# Side-chain swaps in a nanobody against a Thalassavirus YopX domain protein

The surface covered by the starting nanobody was a stretch of β-strands bordered by loops, on a YopX protein domain-containing protein from Thalassavirus. Phenylalanine, leucine, isoleucine and methionine made much of it hydrophobic, with acidic and polar groups alongside. Every structure and every effect on binding described here was predicted by computation, not measured.

Target sequence: MKNFECVITSTQPDKYGNVITKEALEKFVGQSKHVYNSFDFSKPPVGMVQHTEIKGDMLIGRGTICDEFLEINDAFFVAPSFLIIKEGEENGHSVYEELEVMDYGLVLDHSDECATPIKEIK

Starting nanobody sequence: QVQLQESGGGLVQPGGSLRLSCAASGSVSGILMIGWYRQPPGKQREWVATITKQGRLLYADSVKGRFAISRDNAKNTVYLQMNDLKPEDTAVYYCNARLAFPRSWGQGTQVTVSS

A model of the two together, with the target as the first chain:
């Protein structure tokens, strides 16, 4: 297990035009959740997001991940899985106003272009 | 793509019961959770209940103890058992499948609770 950091997601529109509000993004802060490779819950988690903070429009995640996923630079993203409690609509797209964080997935493709790949930290 | 088809809505008296079904087809292996939402007349759509791929069950406070969500994996179908129905449960009920991205919605089924 090694320490990682990444931008998990943001308040910017994703590839589908959907937006997480700042208030909804705040629900991610202070929660620790497991990371599952490709959201495959039939296998053990490959890591954990242990610390979260919001910096500007971005949710920064830090935690631990199995070493092999840091051996290939800029390959893997941490994507959230969340329950949508309350949403509105703007210009035909969803605005997520209240969420509940469920788990994280380790993925090769992320719909939020502000997300960054996992990067080893000390 | 995932397609969802709701069924089981109808007219019931207060105190009655209904079971809604949500049949999923298409790329169902990628579904992380299936949930029920409802839109009462003239109101915004609100969350009701969710079952996750791991089998976790979550309910809105307004339906706890009255509604039960369940799943038949062999049929790729999720059920919402609604007991002790009240006039305020009157709504169009939608099922929703959450993948990593994006979501899929069914067309909805009407539930009317009145005398």
């Amino acid at each position: 297990m090694k320490n990682f950091e990444c931008v998990i997601t943001s308040t910017q529109p994703d590839k589908y035009g959907n937006v997480i509000t700042k208030e909804a993004l705040e629900k991610f802060v202070g929660q620790s959740k497991h990371v599952y490779n490709s959201f495959d819950f039939s296998k053990p988690p490959v890591g954990m997001v242990q610390h979260t903070e919001i910096k500007g429009d971005m949710l920064i995640g830090r935690g631990t991940i199995c070493d092999e996923f840091l051996e290939i630079n800029d390959a893997f993203f941490v994507a959230p899985s969340f329950l949508i409690i309350k949403e509105g609509e703007e210009n035909g797209h969803s605005v997520y106003e209240e969420l509940e964080v469920m788990d994280y997935g380790l993925v090769l493709d992320h719909s939020d272009e502000c997300a960054t790949p996992i990067k080893e930290i000390k | 793509q995932v397609q969802l088809q709701e069924s089981g809505g109808g007219l019931v008296q207060p105190g009655g019961s209904l079971r809604l079904s949500c049949a999923a087809s298409g790329s169902v292996s990628g579904i992380l959770m299936i949930g029920w939402y409802r839109q009462p007349p003239g109101k915004q759509r609100e969350w009701v209940a969710t079952i996750t791929k791991q089998g976790r069950l979550l309910y809105a406070d307004s339906v706890k103890g009255r509604f039960a969500i369940s799943r038949d994996n062999a049929k790729n179908t999720v059920y919402l058992q609604m007991n002790d129905l009240k006039p305020e449960d009157t709504a169009v009920y939608y099922c929703n499948a959450r993948l990593a991205f994006p979501r899929s919605w069914g067309q909805g089924t009407q539930v009317t609770v009145s005398s």

Residues are numbered sequentially along each chain, without an antibody numbering scheme. At the start, the nanobody's framework met the target's central strand: Tyr37 hydrogen-bonded to the backbone of target Ile84, and Trp47 lay against target Leu83 and Ile85. All three complementarity-determining regions (CDRs) also made contact. Each mutant was built from, and compared with, the best design so far, called the baseline.

## 1. Q54Y/F101Y

The predicted effect of Q54Y/F101Y was strongly negative. In the baseline, Gln54 in CDR2 rested against target Phe41 and hydrogen-bonded to target Asp103, while Phe101 in CDR3 touched target Tyr16 and Ser111. The mutant could not be placed reliably on the target, so its new contacts were unknown. Either the ring at 54 or the added hydroxyl at 101 may have been hard to accommodate.

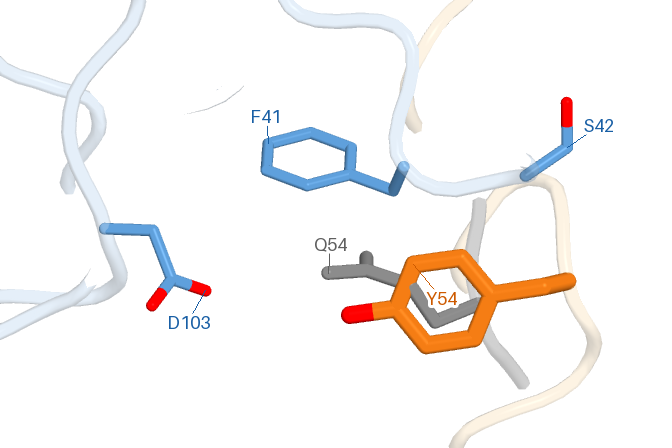
Q54Y beside target Phe41, Ser42 and Asp103, with the old side chain gray, the new one orange and target residues blue. Only one of the repeated predictions is pictured each time, with dashes for its possible hydrogen bonds; a bond that most other predictions lack is treated as absent in the text.

## 2. M33W/R56Q/F101V

M33W/R56Q/F101V had a large negative predicted effect and left the binding position uncertain. Met33 in CDR1 had lain across target Phe82 and Leu83, and Arg56 in CDR2 against target Met102. Rigid tryptophan might not have fitted where flexible methionine did, and valine lacked the reach of Phe101. With three simultaneous swaps, the cause remained open.

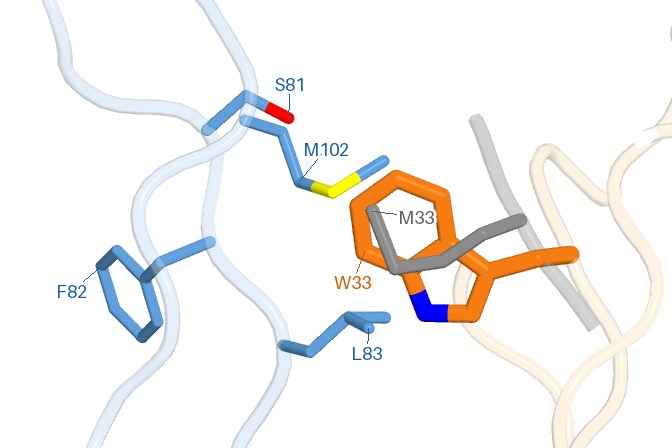
M33W with target Ser81, Phe82, Leu83 and Met102.

## 3. R56E

For R56E, the predicted effect was neutral. Arg56 had leaned on target Met102, which the shorter glutamate only grazed. Since the swap also reversed the charge, neither that contact nor a positive charge at 56 appeared essential. The starting design remained the baseline.

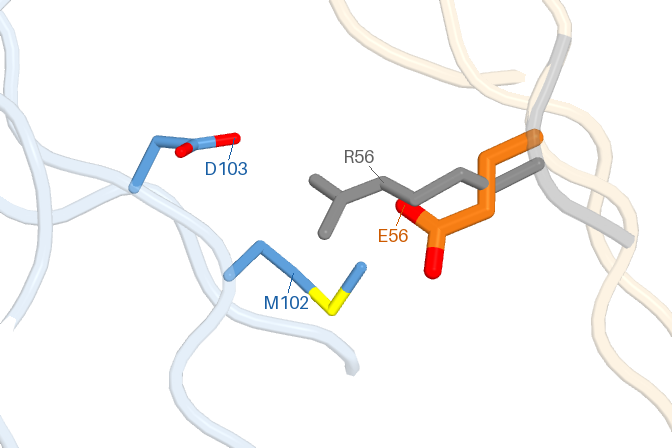
R56E near target Met102 and Asp103.

## 4. R103Y

R103Y produced a strongly negative predicted effect. Arg103 in CDR3 had touched target Ile84, formed a salt bridge with target Glu87 and hydrogen-bonded to target Ser94. No dependable complex emerged with tyrosine. A stiff ring was perhaps unable to present its polar group to these partners as a flexible side chain could.

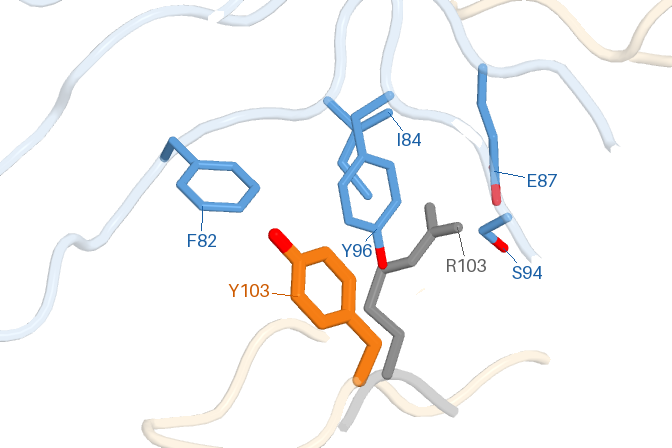
R103Y among target Phe82, Ile84, Glu87, Ser94 and Tyr96.

## 5. Q54P/A100V

The predicted effect of Q54P/A100V was positive, and this mutant became the baseline. Pro54 kept the contact with target Phe41 but gave up the hydrogen bond to target Asp103. In CDR3, Val100 lay against target Phe39 as alanine had, and the nanobody's Arg98 gained a hydrogen bond to the backbone of target Phe82.

Proline may have steadied CDR2, and valine offered more nonpolar surface to an aromatic ring. Neither swap was tested alone, but together they showed that the bond to Asp103 was dispensable.

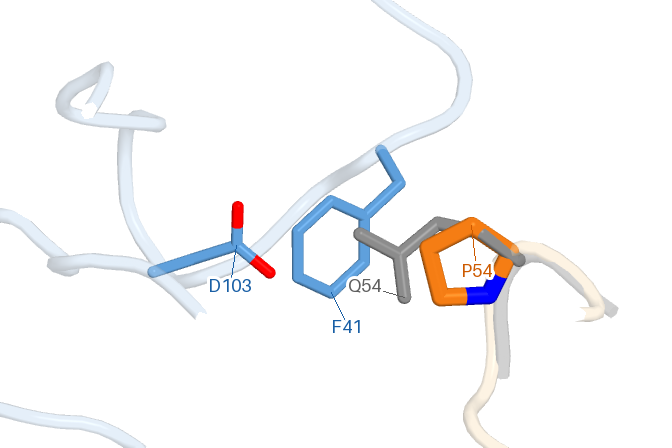
Q54P beside target Phe41 and Asp103.

## 6. L32N/L58V/V100D

With L32N/L58V/V100D, the predicted effect was sharply negative. The nanobody's Leu32, in CDR1, and Val100 had both covered target Phe39, while Leu58 in CDR2 had met target Met102. The mutant had no well-defined placement. Putting an amide and a carboxylate against a phenyl ring would mean stripping water from polar groups with little in return, a plausible cause, although shortening residue 58 may also have mattered.

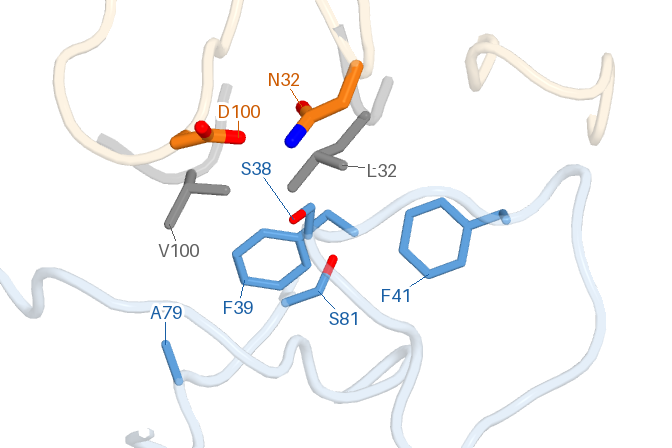
V100D and L32N with target Ser38, Phe39, Phe41, Ala79 and Ser81.

## 7. R103Q

R103Q had a large positive predicted effect and was carried forward. Gln103 hydrogen-bonded to target Glu87 and Ser94, retaining arginine's polar partners without its charge. It no longer touched target Ile84, which the nanobody's Arg98 now contacted. Elsewhere, a salt bridge between the nanobody's Arg56 and target Glu100 was lost.

Taken with R103Y, this suggested that the site suited a flexible polar side chain of moderate size. The shorter amide may also have left room for Arg98 to settle against the strand.

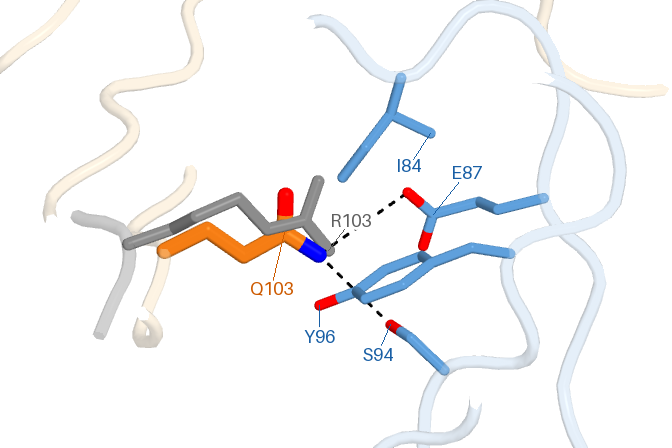
R103Q with target Ile84, Glu87, Ser94 and Tyr96.

## 8. L32E/T50L/R98P

A strongly negative predicted effect followed L32E/T50L/R98P, and no trustworthy pose was found. Glutamate put a charge where Leu32 had met target Phe39, and leucine enlarged Thr50, the CDR2 residue resting on target Leu83. Proline removed the long Arg98 side chain from target Phe82 and Ile84 and could not donate a hydrogen bond. Any of these could have disrupted the fit.

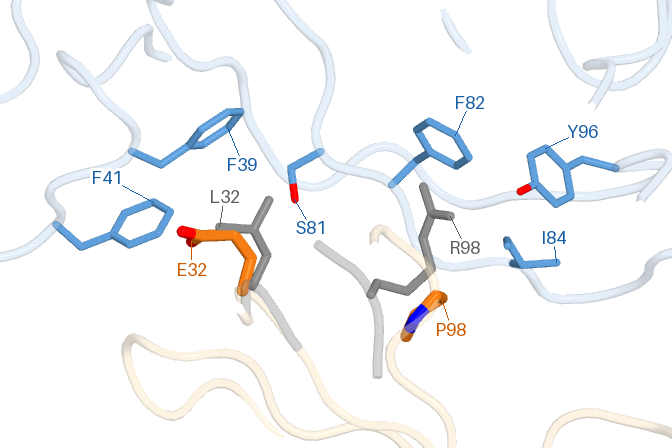
R98P and L32E, with the mutant laid onto the earlier design's pose, near target Phe39, Phe41, Phe82 and Ile84.

## 9. L32F/R98Q

L32F/R98Q was also strongly negative in its predicted effect, with the complex left unresolved. Phenylalanine kept position 32 hydrophobic but brought a bulkier shape to target Phe39. Glutamine shortened and neutralized residue 98, which had spanned target Phe82 and Ile84. Crowding at the first site and lost reach at the second were both possible explanations.

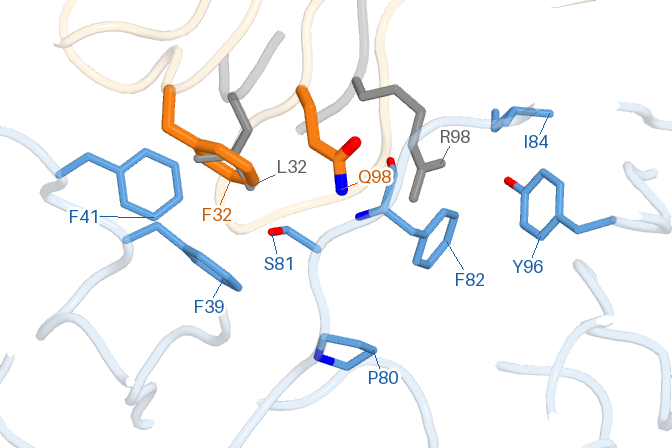
L32F and R98Q with target Phe39, Phe41, Ser81, Phe82 and Ile84.

## 10. L32I/R56L

The pair L32I/R56L gave a large negative predicted effect. Leucine at 56 removed a positive charge that had sat near target Lys33, which might have eased repulsion, yet the mutant had no reliable binding position. Because R56E had been tolerated earlier, suspicion fell on Ile32, whose branch nearer the backbone could have altered the fit against target Phe39. A harmful effect of Leu56 was not excluded.

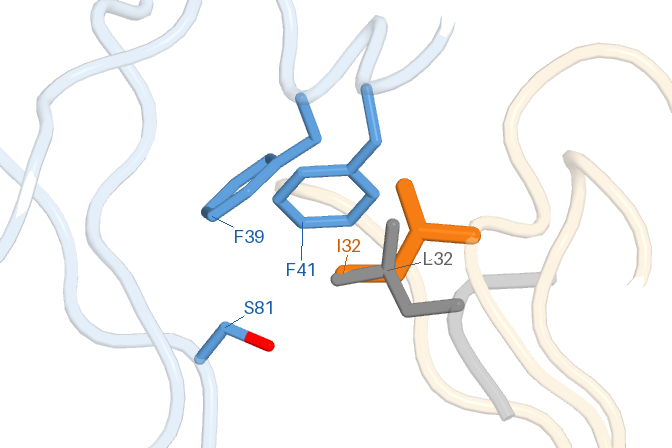
L32I beside target Phe39, Phe41 and Ser81.

## 11. T50Y/P54F

For T50Y/P54F, the predicted effect was heavily negative. Compact Thr50 and Pro54 had rested against target Leu83 and Phe41, respectively. With large rings at both positions, the nanobody could not be positioned with any certainty. CDR2 may have lacked room for them, consistent with the earlier mutant carrying Tyr54.

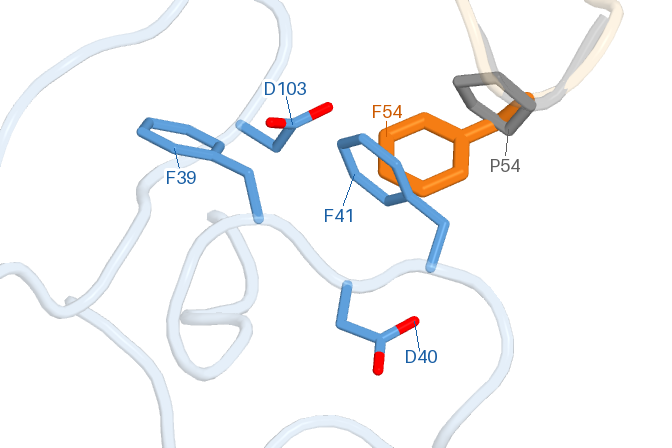
P54F, with the mutant laid onto the earlier design's pose, near target Phe39, Asp40, Phe41 and Asp103.

## 12. L32H

On its own, L32H had a strongly negative predicted effect. His32 still touched target Phe39, and the nanobody's Arg56 regained contact with target Met102, so the loss was not evident from the contacts alone. A flat, polar imidazole presumably matched this site less well than leucine. Together with the other mutants at 32, this pointed to a need for both leucine's shape and its nonpolar character.

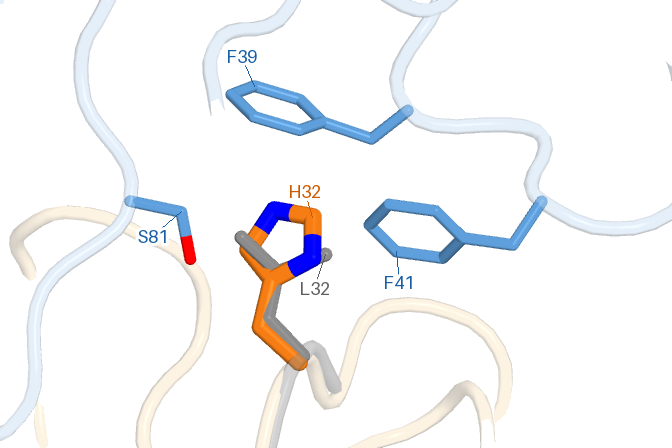
L32H beside target Phe39, Phe41 and Ser81.

## 13. M33L/P54R/R98Q

The predicted effect of M33L/P54R/R98Q was large and negative. Leu33 touched target Met102 instead of Phe82 and Leu83. Gln98 kept target Ile84 but lost both the contact with Phe82 and the hydrogen bond to its backbone. Arg54 stayed against target Phe41 and formed a salt bridge with target Asp103, while framework Arg45 formed another with target Glu87. The new charge pairs apparently could not make up for uncovering the central strand.

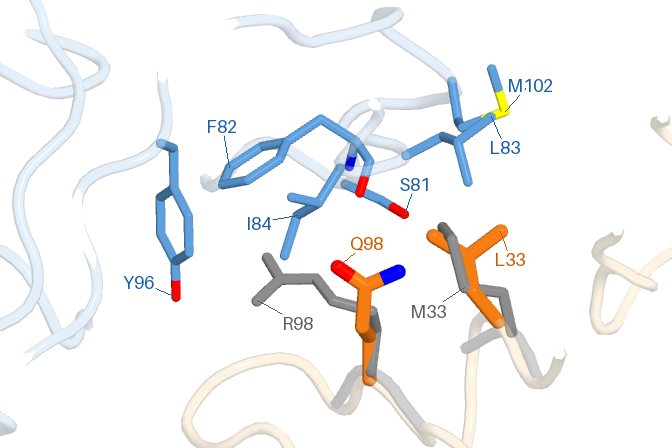
M33L and R98Q with target Phe82, Leu83, Ile84 and Met102.

## 14. T50H/F101M

T50H/F101M had a strongly negative predicted effect. His50 maintained threonine's contact with target Leu83. Phe101 had touched target Tyr16, His110 and Ser111, but methionine retained only Ser111. The nanobody's Leu58 gained contact with target Leu83, and its Arg45 paired with target Glu87. Losing the ring between the target's loops was a likely cost, though the larger residue at 50 could have shared the blame.

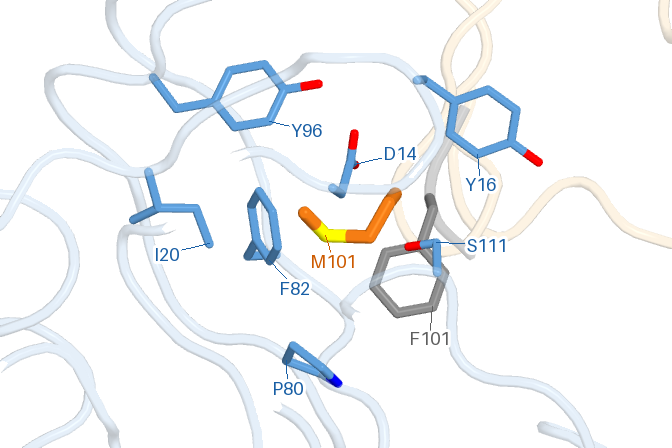
F101M with target Asp14, Tyr16, Pro80, Phe82 and Ser111.

## 15. G30S/R98K/P102T

For G30S/R98K/P102T, the predicted effect was positive, making it the new baseline. Ser30 in CDR1, like glycine before it, made no lasting target contact. Lys98 still spanned target Phe82 and Ile84, though without the backbone hydrogen bond, and Thr102 in CDR3 took over proline's contact with target Tyr16. Salt bridges appeared from the nanobody's Arg45 to target Glu87 and from its Arg56 to target Glu100.

Lysine preserved a long, positively charged side chain, suggesting that this mattered more at 98 than the hydrogen bond. The gain could not be assigned to any one swap.

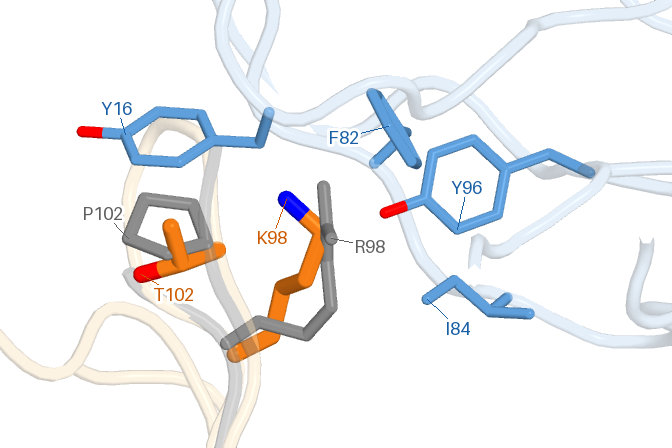
R98K and P102T with target Tyr16, Phe82, Ile84 and Tyr96.

## 16. P54V/L58M/F101A

P54V/L58M/F101A had a negative predicted effect. Val54 kept target Phe41, and Met58 reached target Leu83 as well as Met102, which the nanobody's Arg56 also touched. However, Phe101 had been surrounded by target Tyr16, Ala79, Asp109, His110 and Ser111, and alanine retained only Tyr16. The nanobody's Leu32 also lost a contact with target Ser81. Emptying the space filled by the ring was the most plausible cause, although it was not tested separately.

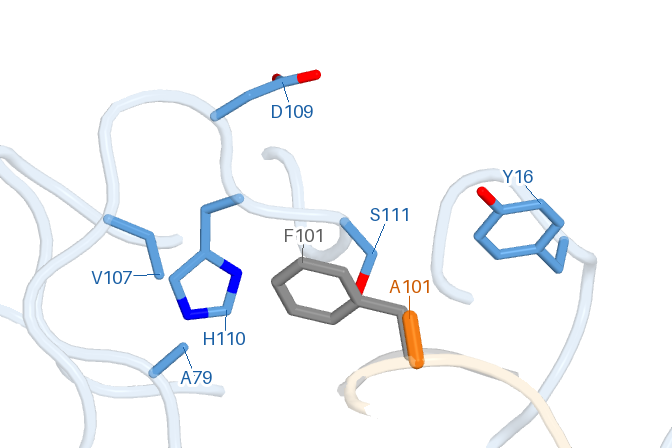
F101A with target Tyr16, Ala79, Val107, Asp109, His110 and Ser111.

## The best design and the target's preferences

Mutant 15 was the best overall, carrying G30S/Q54P/R98K/A100V/P102T/R103Q. Its interface was modelled with confidence, and the combined predicted effect relative to the start was strongly positive.

Final nanobody sequence: QVQLQESGGGLVQPGGSLRLSCAASGSVSSILMIGWYRQPPGKQREWVATITKPGRLLYADSVKGRFAISRDNAKNTVYLQMNDLKPEDTAVYYCNAKLVFTQSWGQGTQVTVSS

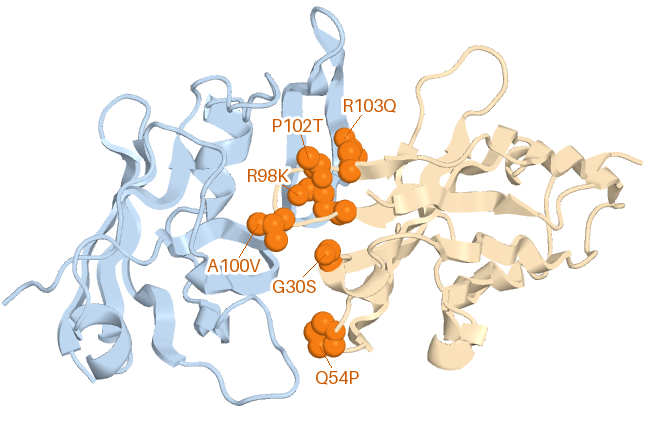
The final complex, with the target pale blue, the nanobody pale orange and side chains that differ from the start as orange spheres.

The predictions favored keeping the target's strand from Phe82 to Ile85 covered. The nanobody did this with Met33, a small Thr50, a long Lys98 and the untested framework residues Tyr37 and Trp47. Target Phe39 and Phe41 were best served by aliphatic partners: leucine at 32, valine at 100 and proline at 54. The target's loops around Tyr16 and His110 appeared to prefer phenylalanine at 101, while its Glu87 and Ser94 favored neutral glutamine at 103.

The predictions disfavored replacing Leu32 and putting tyrosine at 103. Less directly, since these swaps came in groups, they argued against replacing Met33 or Phe101, enlarging 50, placing aromatic rings at 54, or using glutamine or proline at 98. Charge at 56 seemed to matter little, and added salt bridges did not rescue mutants that had lost hydrophobic contacts.